Recognition of a dehydrogenase domain by an antibody Fv

The starting design is an antibody Fv set against the 3-hydroxyacyl-CoA dehydrogenase NAD-binding domain-containing protein of Actinomycetes, on a surface rich in arginine. All structures and binding effects here are computed, and none has been tested by experiment. Numbering is sequential along each chain.

Target: MTEKECAVTVERVGVVGAGQMGAGIAEVCARAHVDVLVCEQTRELTTAGRARILRSLDRGVSSGKITERERDHAARRLRFTSDL

Starting design: VH: QVQLQQSGAELVKPGASVKISCKASGVTFTNYVINWVKQRPGKGLEWIGQITMSDGTTNYNGKFKGKATLTADKSSSTAYMQLSSLSSEDSAVYFCARGNGFDDINIPDYWGQGTSVTVSS VL: DIQMTQTTSSLSASLGDRVTISCRASQDVWVFVNWYQQKPDGTVKLLIYYTDQLASGVPSRFSGSGSGTDYSLTISNLEQEDIATYFCQQFYDTPLTFGGGTKLEIK

Computed backbone of the complex, before any changes:
């Protein structure tokens, strides 16, 4: 899967990182090397969403599910906006 | 191509205020951030804060709260920084830089040319 | 605040050399590191973002690497135009913070 395919889909959905499910979807797409745009209604919500996703990636490293390299690759695929 | 044009050099007296501008051009949307960065000779770069152009929301480095005030005119794509109660420590070159993102955590990608502020008694 | 440290404040090298500039973060900043070039005239340009991604228009002789707390910028085949001061910068968290800079001179 190319980075354009998932990113185009997520960029058009709007409220992808609104809750636990949205954060999980964003993480899975980012770990699959897909560009992800996480949209929230406010800047406070985008900040919280980013923190949630980064913590989840960090737990993946601590538990041995992913390497630091895989964590960093996923992290570079994430973008956050409150512009809906 | 994105360009940031800053206002000219300022020579000001201690205790005064100064307001410098940063006009963005070549941007096709208004929802971006403008970062402000201070550079004193030999002191490197310090992030002052940022302003979201679409709604005027600010995020300040705590070191500059009360010193710097960031505002924006969305219609003219111009960001402003006012520095108050100027002292010799405020003498520096001040840069604006566009954020490569729409939130607090961003990448300053395109930089203005810098505005020199000199505070002299 | 996350401190970014460039312990080498200045560096002297010859044309054609390979130069590595180091940067250390006070905590793990993952991939969230940029590098900037400031020319002697004061002009600042983004070179590298996300640790190792080359910014548009930047020659391929520039490269970045690193993870965790240790990051570096490498310039291969050094050219006269590379005389500049180089800054690392983290964007893991606010306030955004910069290294103290490494001035590169060509002898």
């Amino acid at each position: 899967m190319t980075e354009k395919e998932c990113a185009v889909t997520v960029e058009r959905v709007g409220v992808v990182g609104a809750g636990q499910m949205g954060a999980g979807i964003a993480e899975v797409c980012a770990r699959a090397h897909v560009d992800v745009l996480v949209c929230e209604q406010t800047r406070e919500l985008t900040t919280a969403g980013r923190a949630r996703i980064l913590r989840s990636l960090d737990r993946g490293v601590s538990s041995g599910k992913i390497t630091e390299r895989e964590r960093d690759h996923a992290a570079r695929r994430l973008r956050f906006t409150s512009d809906l | 191509q994105v360009q940031l044009q800053q206002s000219g050099a300022e020579l000001v007296k201690p205790g005064a205020s100064v307001k410098i501008s940063c006009k963005a051009s070549g941007v096709t949307f208004t929802n971006y951030v403008i970062n402000w960065v201070k550079q004193r000779p030999g002191k490197g770069l310090e992030w002052i804060g940022q302003i979201t152009m679409s709604d005027g929301t600010t995020n300040y480095n705590g070191k500059f709260k009360g010193k710097a005030t960031l505002t924006a005119d969305k219609s003219s794509s111009t960001a402003y920084m006012q520095l108050s109660s100027l002292s010799s420590e405020d003498s520096a070159v001040y840069f604006c830089a566009r954020g490569n993102g729409f939130d607090d955590i961003n990448i300053p990608d395109y930089w203005g040319q810098g505005t020199s502020v000199t505070v002299s008694s | 605040d996350i401190q970014m440290t460039q312990t080498t404040s200045s560096l002297s090298a010859s044309l054609g050399d390979r130069v590595t500039i180091s940067c250390r973060a006070s905590q793990d900043v993952w991939v969230f590191v940029n590098w900037y070039q400031q020319k002697p005239d004061g002009t600042v340009k983004l070179l590298i973002y996300y640790t190792d991604q080359l910014a548009s228009g930047v020659p391929s002789r520039f490269s970045g690497s690193g993870s965790g707390t240790d990051y570096s910028l490498t310039i291969s085949n050094l050219e006269q135009e590379d005389i500049a001061t180089y800054f690392c910068q983290q964007f893991y968290d606010t306030p955004l913070t910069f290294g103290g800079g490494t001035k590169l001179e060509i002898k």

VL supplies most contacts. VL W30 lies across the target's helical residues L54, L57, D58, R71 and A75, while VL D28 and D52 form salt bridges with R71 and R76. VH reaches R43 and D83. Below, binder residues are marked VH or VL, and unmarked residues belong to the target. Each trial is compared with the template, the best design up to that point.

The first trial changes VH T to S at position 52, D to F at 104 and I to A at 105. VH T52 hydrogen-bonds to R43, VH D104 forms a salt bridge with it, and VH I105 grazes R50. Set against the target, the variant shows a predicted gain in affinity and becomes the template. The pose shifts: VH S52 makes no lasting contact, VH A105 meets R79, and VH F104 rests against R43, T46, T47, R50 and F80. This broad packing by a CDR-H3 ring plausibly outweighs the lost salt bridge, though the three swaps cannot be separated.

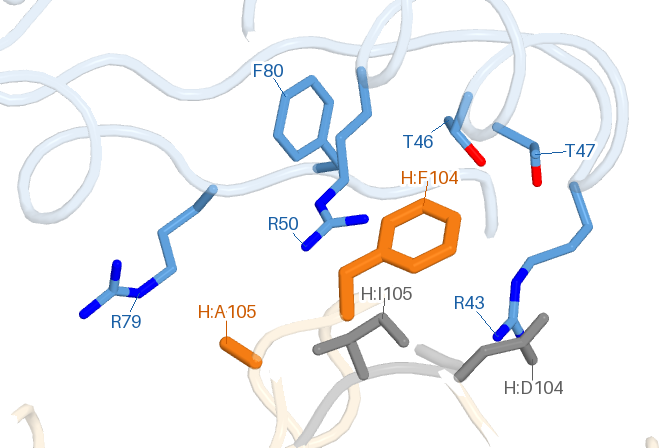
VH D to F at 104 and I to A at 105 near R43, R50, R79 and F80, with old side chains gray, new ones orange and target residues blue. Throughout, dashed lines are the polar contacts of just the one model drawn; a bond that most other predictions lack is treated as absent in the text.

The second trial changes VH N to R at 31, VH S to K at 54 and VL W to Y at 30. VH N31 brushes D83, VH S54 hydrogen-bonds to it, and VL W30 covers its helical patch. Introduced into the template, these swaps produce a predicted loss in binding. Both new basic residues pair with D83, and VL Y30 hydrogen-bonds to D58 but misses L57 and A75. Exposed salt bridges may be poor payment for lost nonpolar cover.

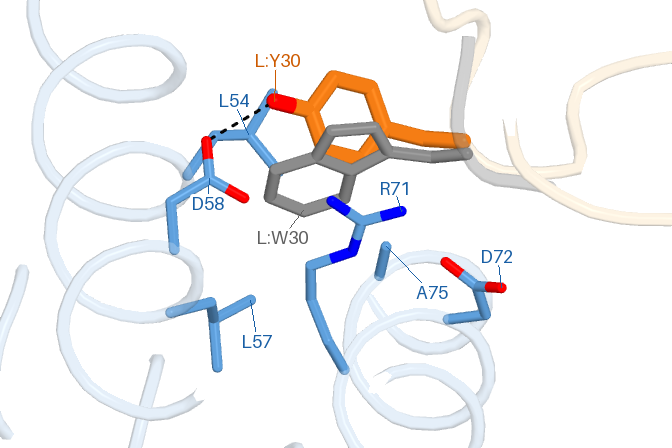
VL W to Y at 30, with L54, L57, D58, R71 and A75.

The third trial changes VH N to T at 31, VH D to E at 103 and VL Y to S at 92. VH N31 is just within reach of D83, and the VL Y92 backbone bonds to R50. VH D103 contacts R43, hydrogen-bonds to T46 and S82, and pairs backbone to backbone with F80. Make these swaps and what you get is a steep predicted decline in binding. No reliable pose emerges, so any explanation is tentative, but glutamate may be too long for the aspartate's bonds.

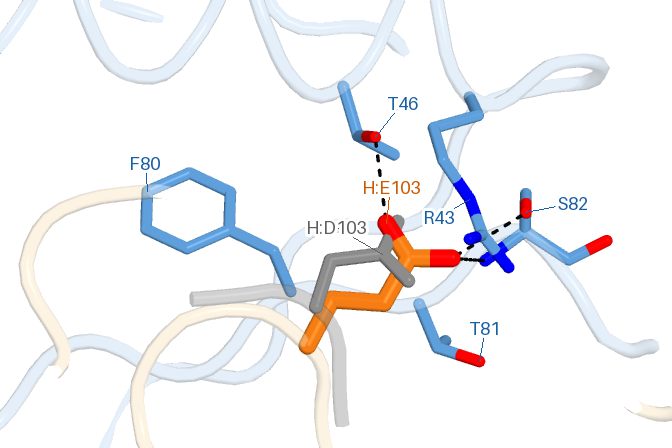
VH D to E at 103, with R43, T46, F80 and S82.

The fourth trial returns VH F to D at 104 and changes VL F to W at 32 and Y to D at 50. VH F104 occupies its site by R50 and F80, VL F32 touches A75, and VL Y50 lies along R76 and R79. The short version: likely much worse binding. VL W32 adds L54, and VL D50 pairs with R79. VH D104 takes over the bonds to T46 and F80 from VH D103, suggesting that the loop slips by one residue and vacates the ring's site.

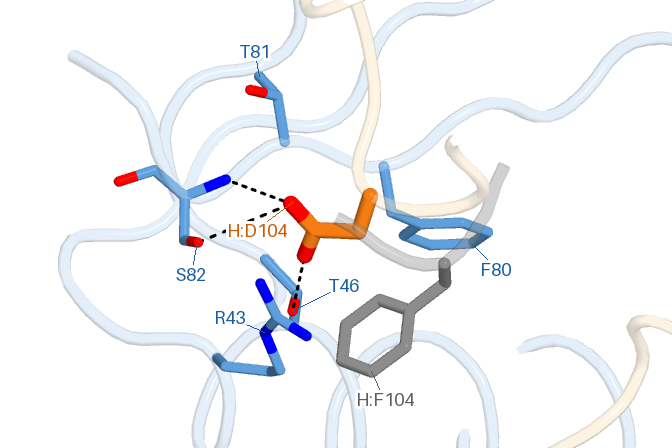
VH F to D at 104, with T46, F80, T81 and S82.

The fifth trial changes VH N to Q at 59, VH D to I at 103 and VL W to I at 30. VH N59 skims R43, VH D103 ties together T46, F80 and S82, and VL W30 spans L54 to A75. With these in place, binding is expected to fall far below the template's. The complex cannot be modeled with confidence. Isoleucine offers neither aspartate's side-chain hydrogen bonds nor tryptophan's breadth, and either lack could matter.

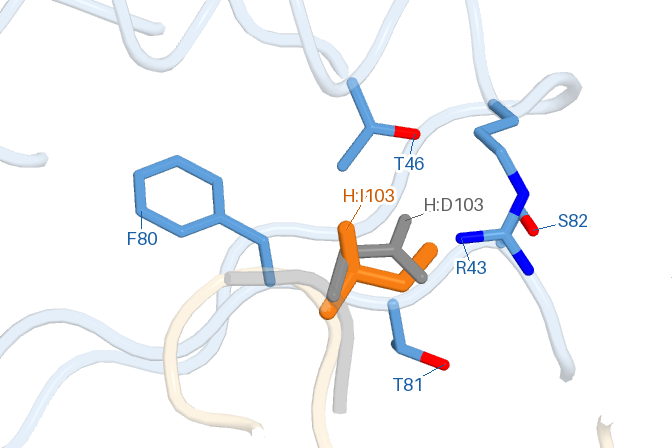
VH D to I at 103, with R43, T46, F80 and S82.

The sixth trial changes VL D to S at 28, D to E at 52 and Y to D at 92. VL D28 pairs with R71 but sits near the acidic D58 and E68, VL D52 pairs with R76, and VL Y92 bonds to R50. This variant brings a large computed loss in affinity. VL E52 keeps its salt bridge and VL D92 adds one to R50, but VL S28 lets go of R71 and VL W30 loses L57 and A75. Loosening of CDR-L1 may contribute.

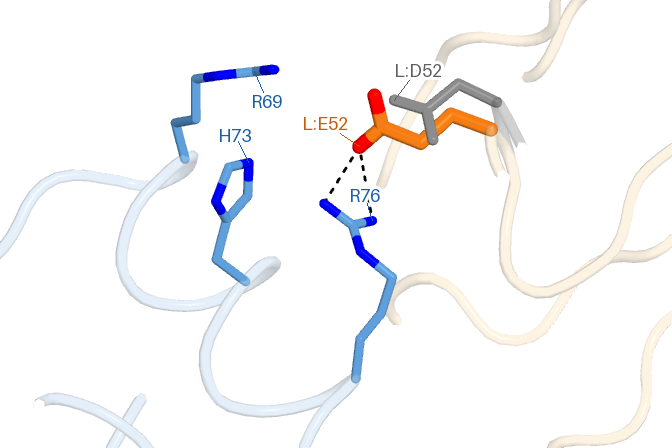
VL D to E at 52, with R69, H73 and R76.

The seventh trial changes VH D to G at 55, VH F to L at 102 and VL D to Y at 28. VH D55 sits near the like charge of D83, VH F102 leans on L37 and R79, and VL D28 pairs with R71. In the template, these swaps produce a predicted loss in binding. VH G55 removes the repulsion, but VH L102 misses L37, VL Y28 only hydrogen-bonds to R71, and VL W30 loses L57 and R71. Thinner packing probably outweighs the electrostatic relief.

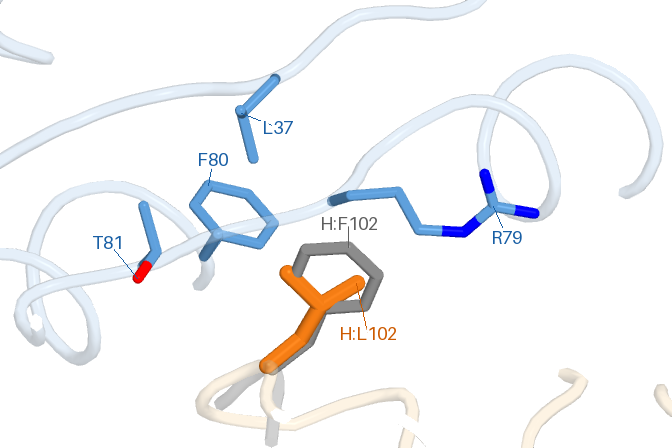
VH F to L at 102, with L37, R79 and F80.

The eighth trial changes VH F to I at 104, VL W to M at 30 and VL F to N at 91. VH F104 and VL W30 each cover a broad patch, while VL F91 has no regular partner. Introduce these and the prediction is a sharp decline in binding. No dependable pose is found, perhaps because two large rings leave the interface at once.

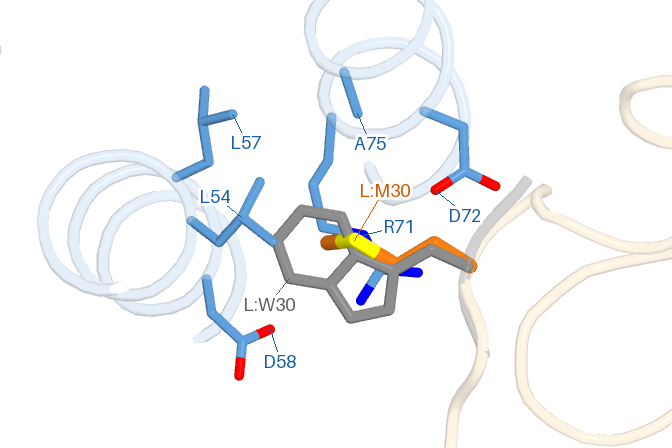
VL W to M at 30, with L54, L57, R71 and A75.

The ninth trial changes VH M to L at 53, VH F to E at 104 and VL Q to D at 53. VH M53 has no persistent contact, VH F104 sits among T46, T47, R50 and F80, and VL Q53 grazes R76. In short: likely no change in binding. The pose moves and VH E104 only brushes F80, while VL D53 pairs with R76, VH N31 bonds to D83 and VH T57 meets R43. These contacts may compensate, so the ring appears dispensable in this arrangement. The template is kept.

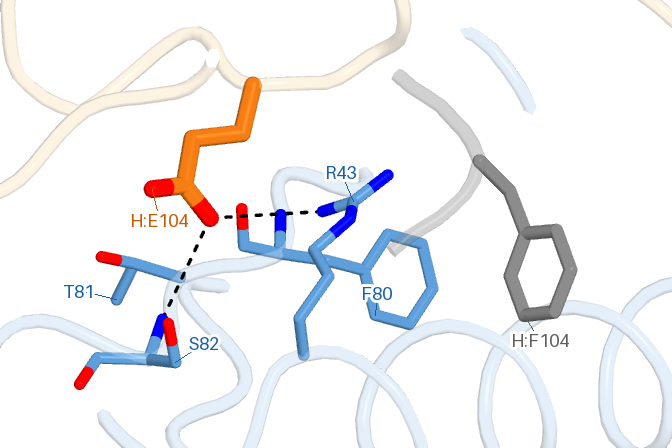
VH F to E at 104, with R43, F80, T81 and S82.

The tenth trial changes VH D to E at 55, VL F to Q at 32 and VL Y to V at 50. VH D55 lies near D83, VL F32 touches A75, and VL Y50 rests on R76 and R79, hydrogen-bonding to the latter. Once this variant is considered, binding is expected to decrease. The pose shifts and all three new residues make only glancing contact. Losing two flat faces against the target is a likely cause.

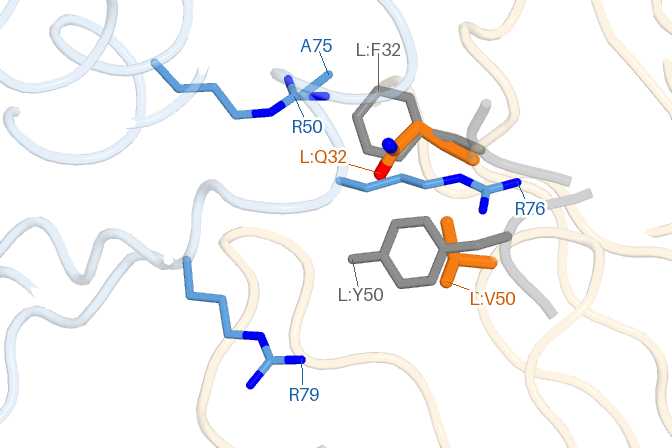
VL Y to V at 50 and F to Q at 32, with A75, R76 and R79.

The eleventh trial changes VH N to R at 59, VL W to K at 30 and VL Q to T at 53. VH N59 and VL Q53 skim R43 and R76 respectively, and VL W30 covers the leucines and R71. Against the target, the variant shows a large predicted loss in affinity. Its pose is uncertain, but placing positive charges near R43 and R71 while removing the tryptophan could account for the result.

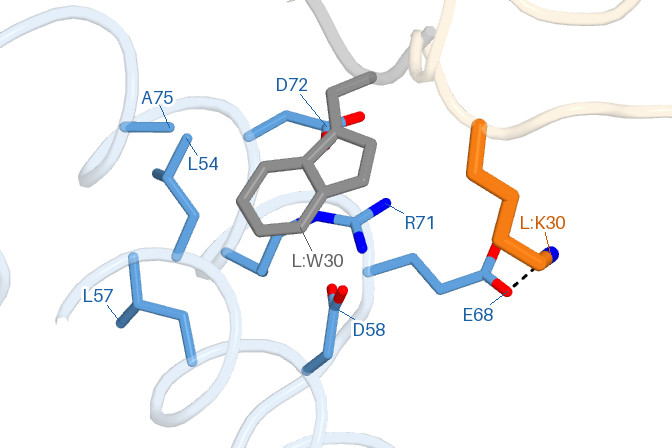
VL W to K at 30, with L54, L57, D58 and R71.

The twelfth trial changes VH D to Q at 55, VL Y to W at 50 and VL A to Q at 55. VH D55 faces the like-charged D83, VL Y50 contacts R76 and R79, and VL A55 has no stable partner. Together these swaps produce a predicted gain in binding, and the variant becomes the template. VH Q55 hydrogen-bonds to D83, VL W50 gives up R79 but rests on R76 with a backbone hydrogen bond, and VL Q55 stays clear. VH D103 also adds contacts with R43 and T46. Trading repulsion for a hydrogen bond probably helps, although no swap is tested alone.

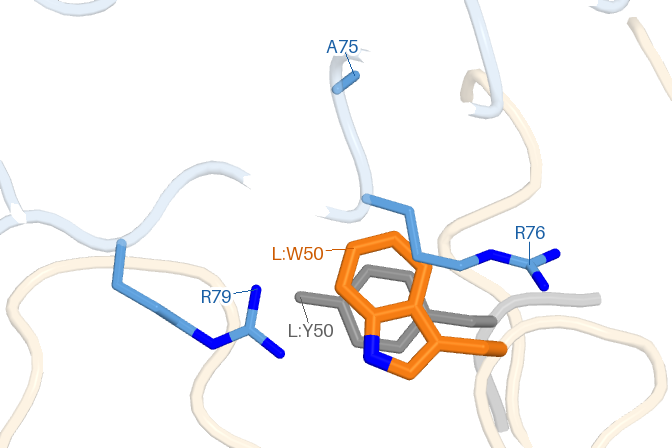
VL Y to W at 50, with A75, R76 and R79.

The thirteenth trial changes VH S to A at 52, VH F to Q at 102 and VL D to T at 52. VH S52 grazes D83, VH F102 covers L37, R79 and F80, and VL D52 pairs with R76. Make these swaps and a marked decline in binding is expected. Neither new VH residue holds the target, VL T52 only brushes R76, and VH D103 loses contacts with R43 and T46. The ring at VH 102 may help seat its neighbor, and the lost salt bridge may add to the cost.

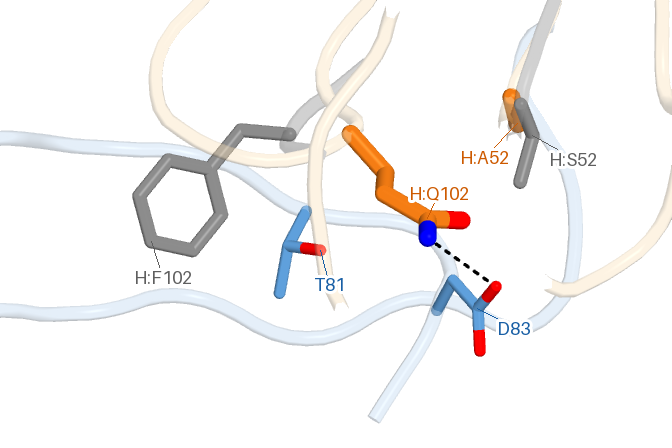
VH F to Q at 102 and S to A at 52, with T81 and D83.

The fourteenth trial changes VH F to Y at 102, D to N at 103 and F to M at 104. These CDR-H3 residues surround F80 and reach L37, T46, R50 and S82. The short version: likely far worse binding. No trustworthy pose results. Each swap is chemically modest, which suggests that the loop depends on a close fit.

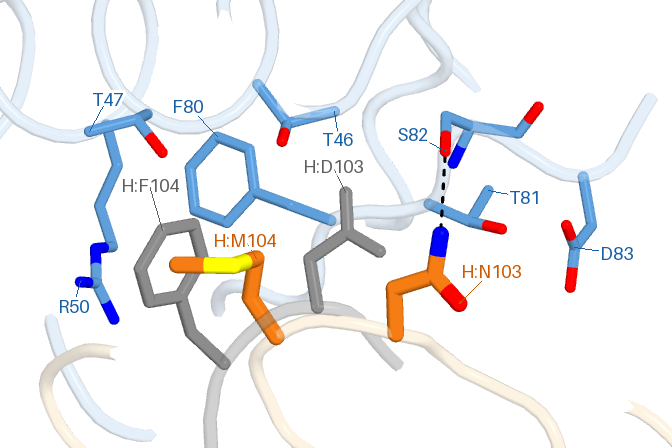
VH D to N at 103 and F to M at 104, with T46, R50, F80 and S82.

The fifteenth trial changes VH S to G at 54, VH F to L at 104 and VL Y to E at 92. VH S54 bonds to D83, VH F104 lies by R50 and F80, and VL Y92 touches R50 and L54. With this variant, binding is expected to drop far below the template's. The model settles on no clear pose, leaving the cause open, though each swap removes a hydroxyl or ring from the interface.

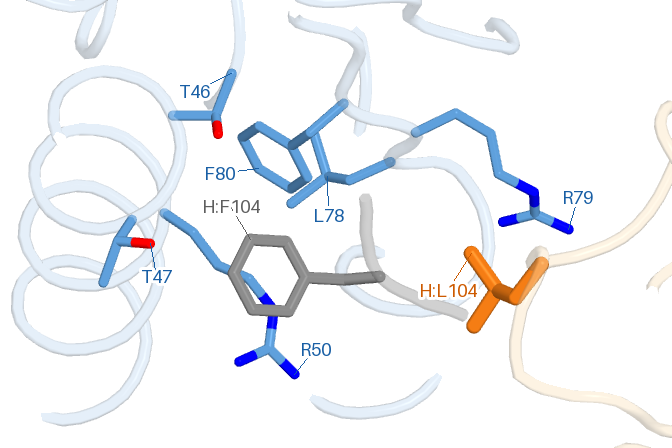
VH F to L at 104, with T46, T47, R50 and F80.

The sixteenth trial changes VH Q to S at 55, VL W to M at 30 and VL W to Y at 50. VH Q55 bonds to D83, VL W30 spans its helical patch, and VL W50 rests on R76. The variant shows a computed loss in affinity. VH S55 and VL Y50 retain those partners, whereas VL M30 keeps only L54 and R71, making reduced coverage there the likeliest reason.

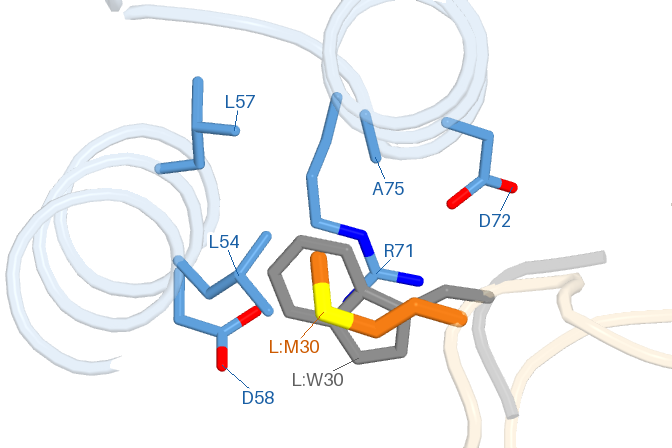
VL W to M at 30, with L54, L57, D58, R71 and A75.

The seventeenth trial changes VH D to N at 103, VH F to I at 104 and VL D to S at 28. The VH pair grips the region around T46 and F80, and VL D28 pairs with R71. Introduced into the template, these swaps produce a large predicted loss in binding. No pose is well supported. The loss of two acidic groups near arginines may contribute, as may the missing ring.

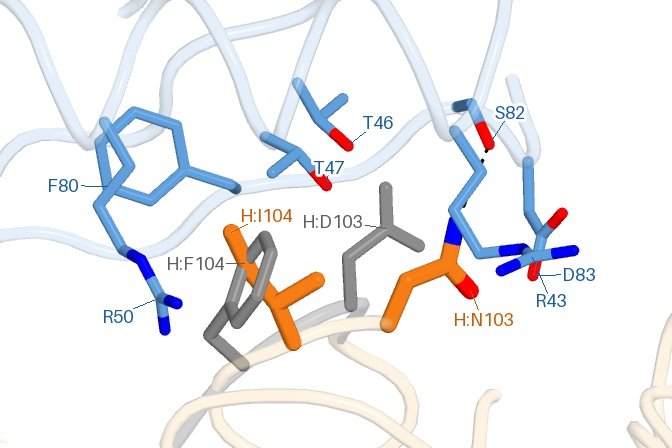
VH D to N at 103 and F to I at 104, with R43, T46, R50 and F80.

The best design overall comes from the twelfth trial. It carries VH S52, Q55, F104 and A105 with VL W50 and Q55, and is predicted to bind far better than the start, with moderate confidence in the modeled interface.

Final design: VH: QVQLQQSGAELVKPGASVKISCKASGVTFTNYVINWVKQRPGKGLEWIGQISMSQGTTNYNGKFKGKATLTADKSSSTAYMQLSSLSSEDSAVYFCARGNGFDFANIPDYWGQGTSVTVSS VL: DIQMTQTTSSLSASLGDRVTISCRASQDVWVFVNWYQQKPDGTVKLLIYWTDQLQSGVPSRFSGSGSGTDYSLTISNLEQEDIATYFCQQFYDTPLTFGGGTKLEIK

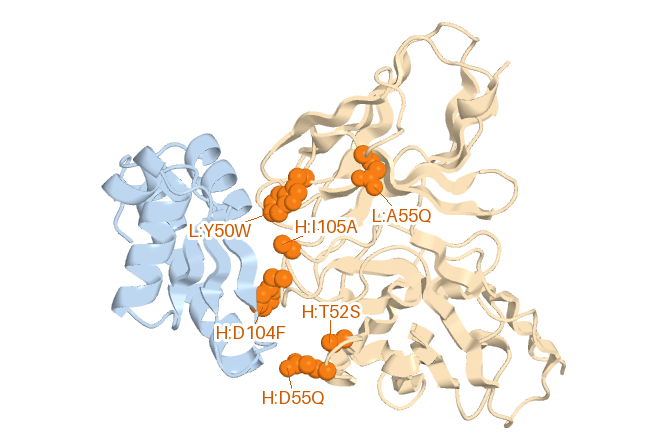
The whole final complex, with the target pale blue, the binder pale orange and side chains that differ from the start as orange spheres.

Because swaps always come in groups, the lessons for single positions are inferences. The predictions favor a CDR-H3 in which VH D103 bonds to T46, S82 and the F80 backbone, flanked by phenylalanines at VH 102 and 104 that cover L37, R79, T47 and R50. They favor tryptophan at VL 30 across L54, L57 and A75, an aromatic ring at VL 50 against R76, aspartates at VL 28 and 52 for R71 and R76, and neutral hydrogen-bonding side chains at VH 54 and 55 beside D83.

The changes to avoid are any replacement of VH D103 or VL W30, aliphatic side chains in place of the interface rings, and an acid facing D83. Glutamate at VH 104 breaks even only in a shifted pose with other swaps, and no variant that adds salt bridges while giving up aromatic packing is predicted to improve binding.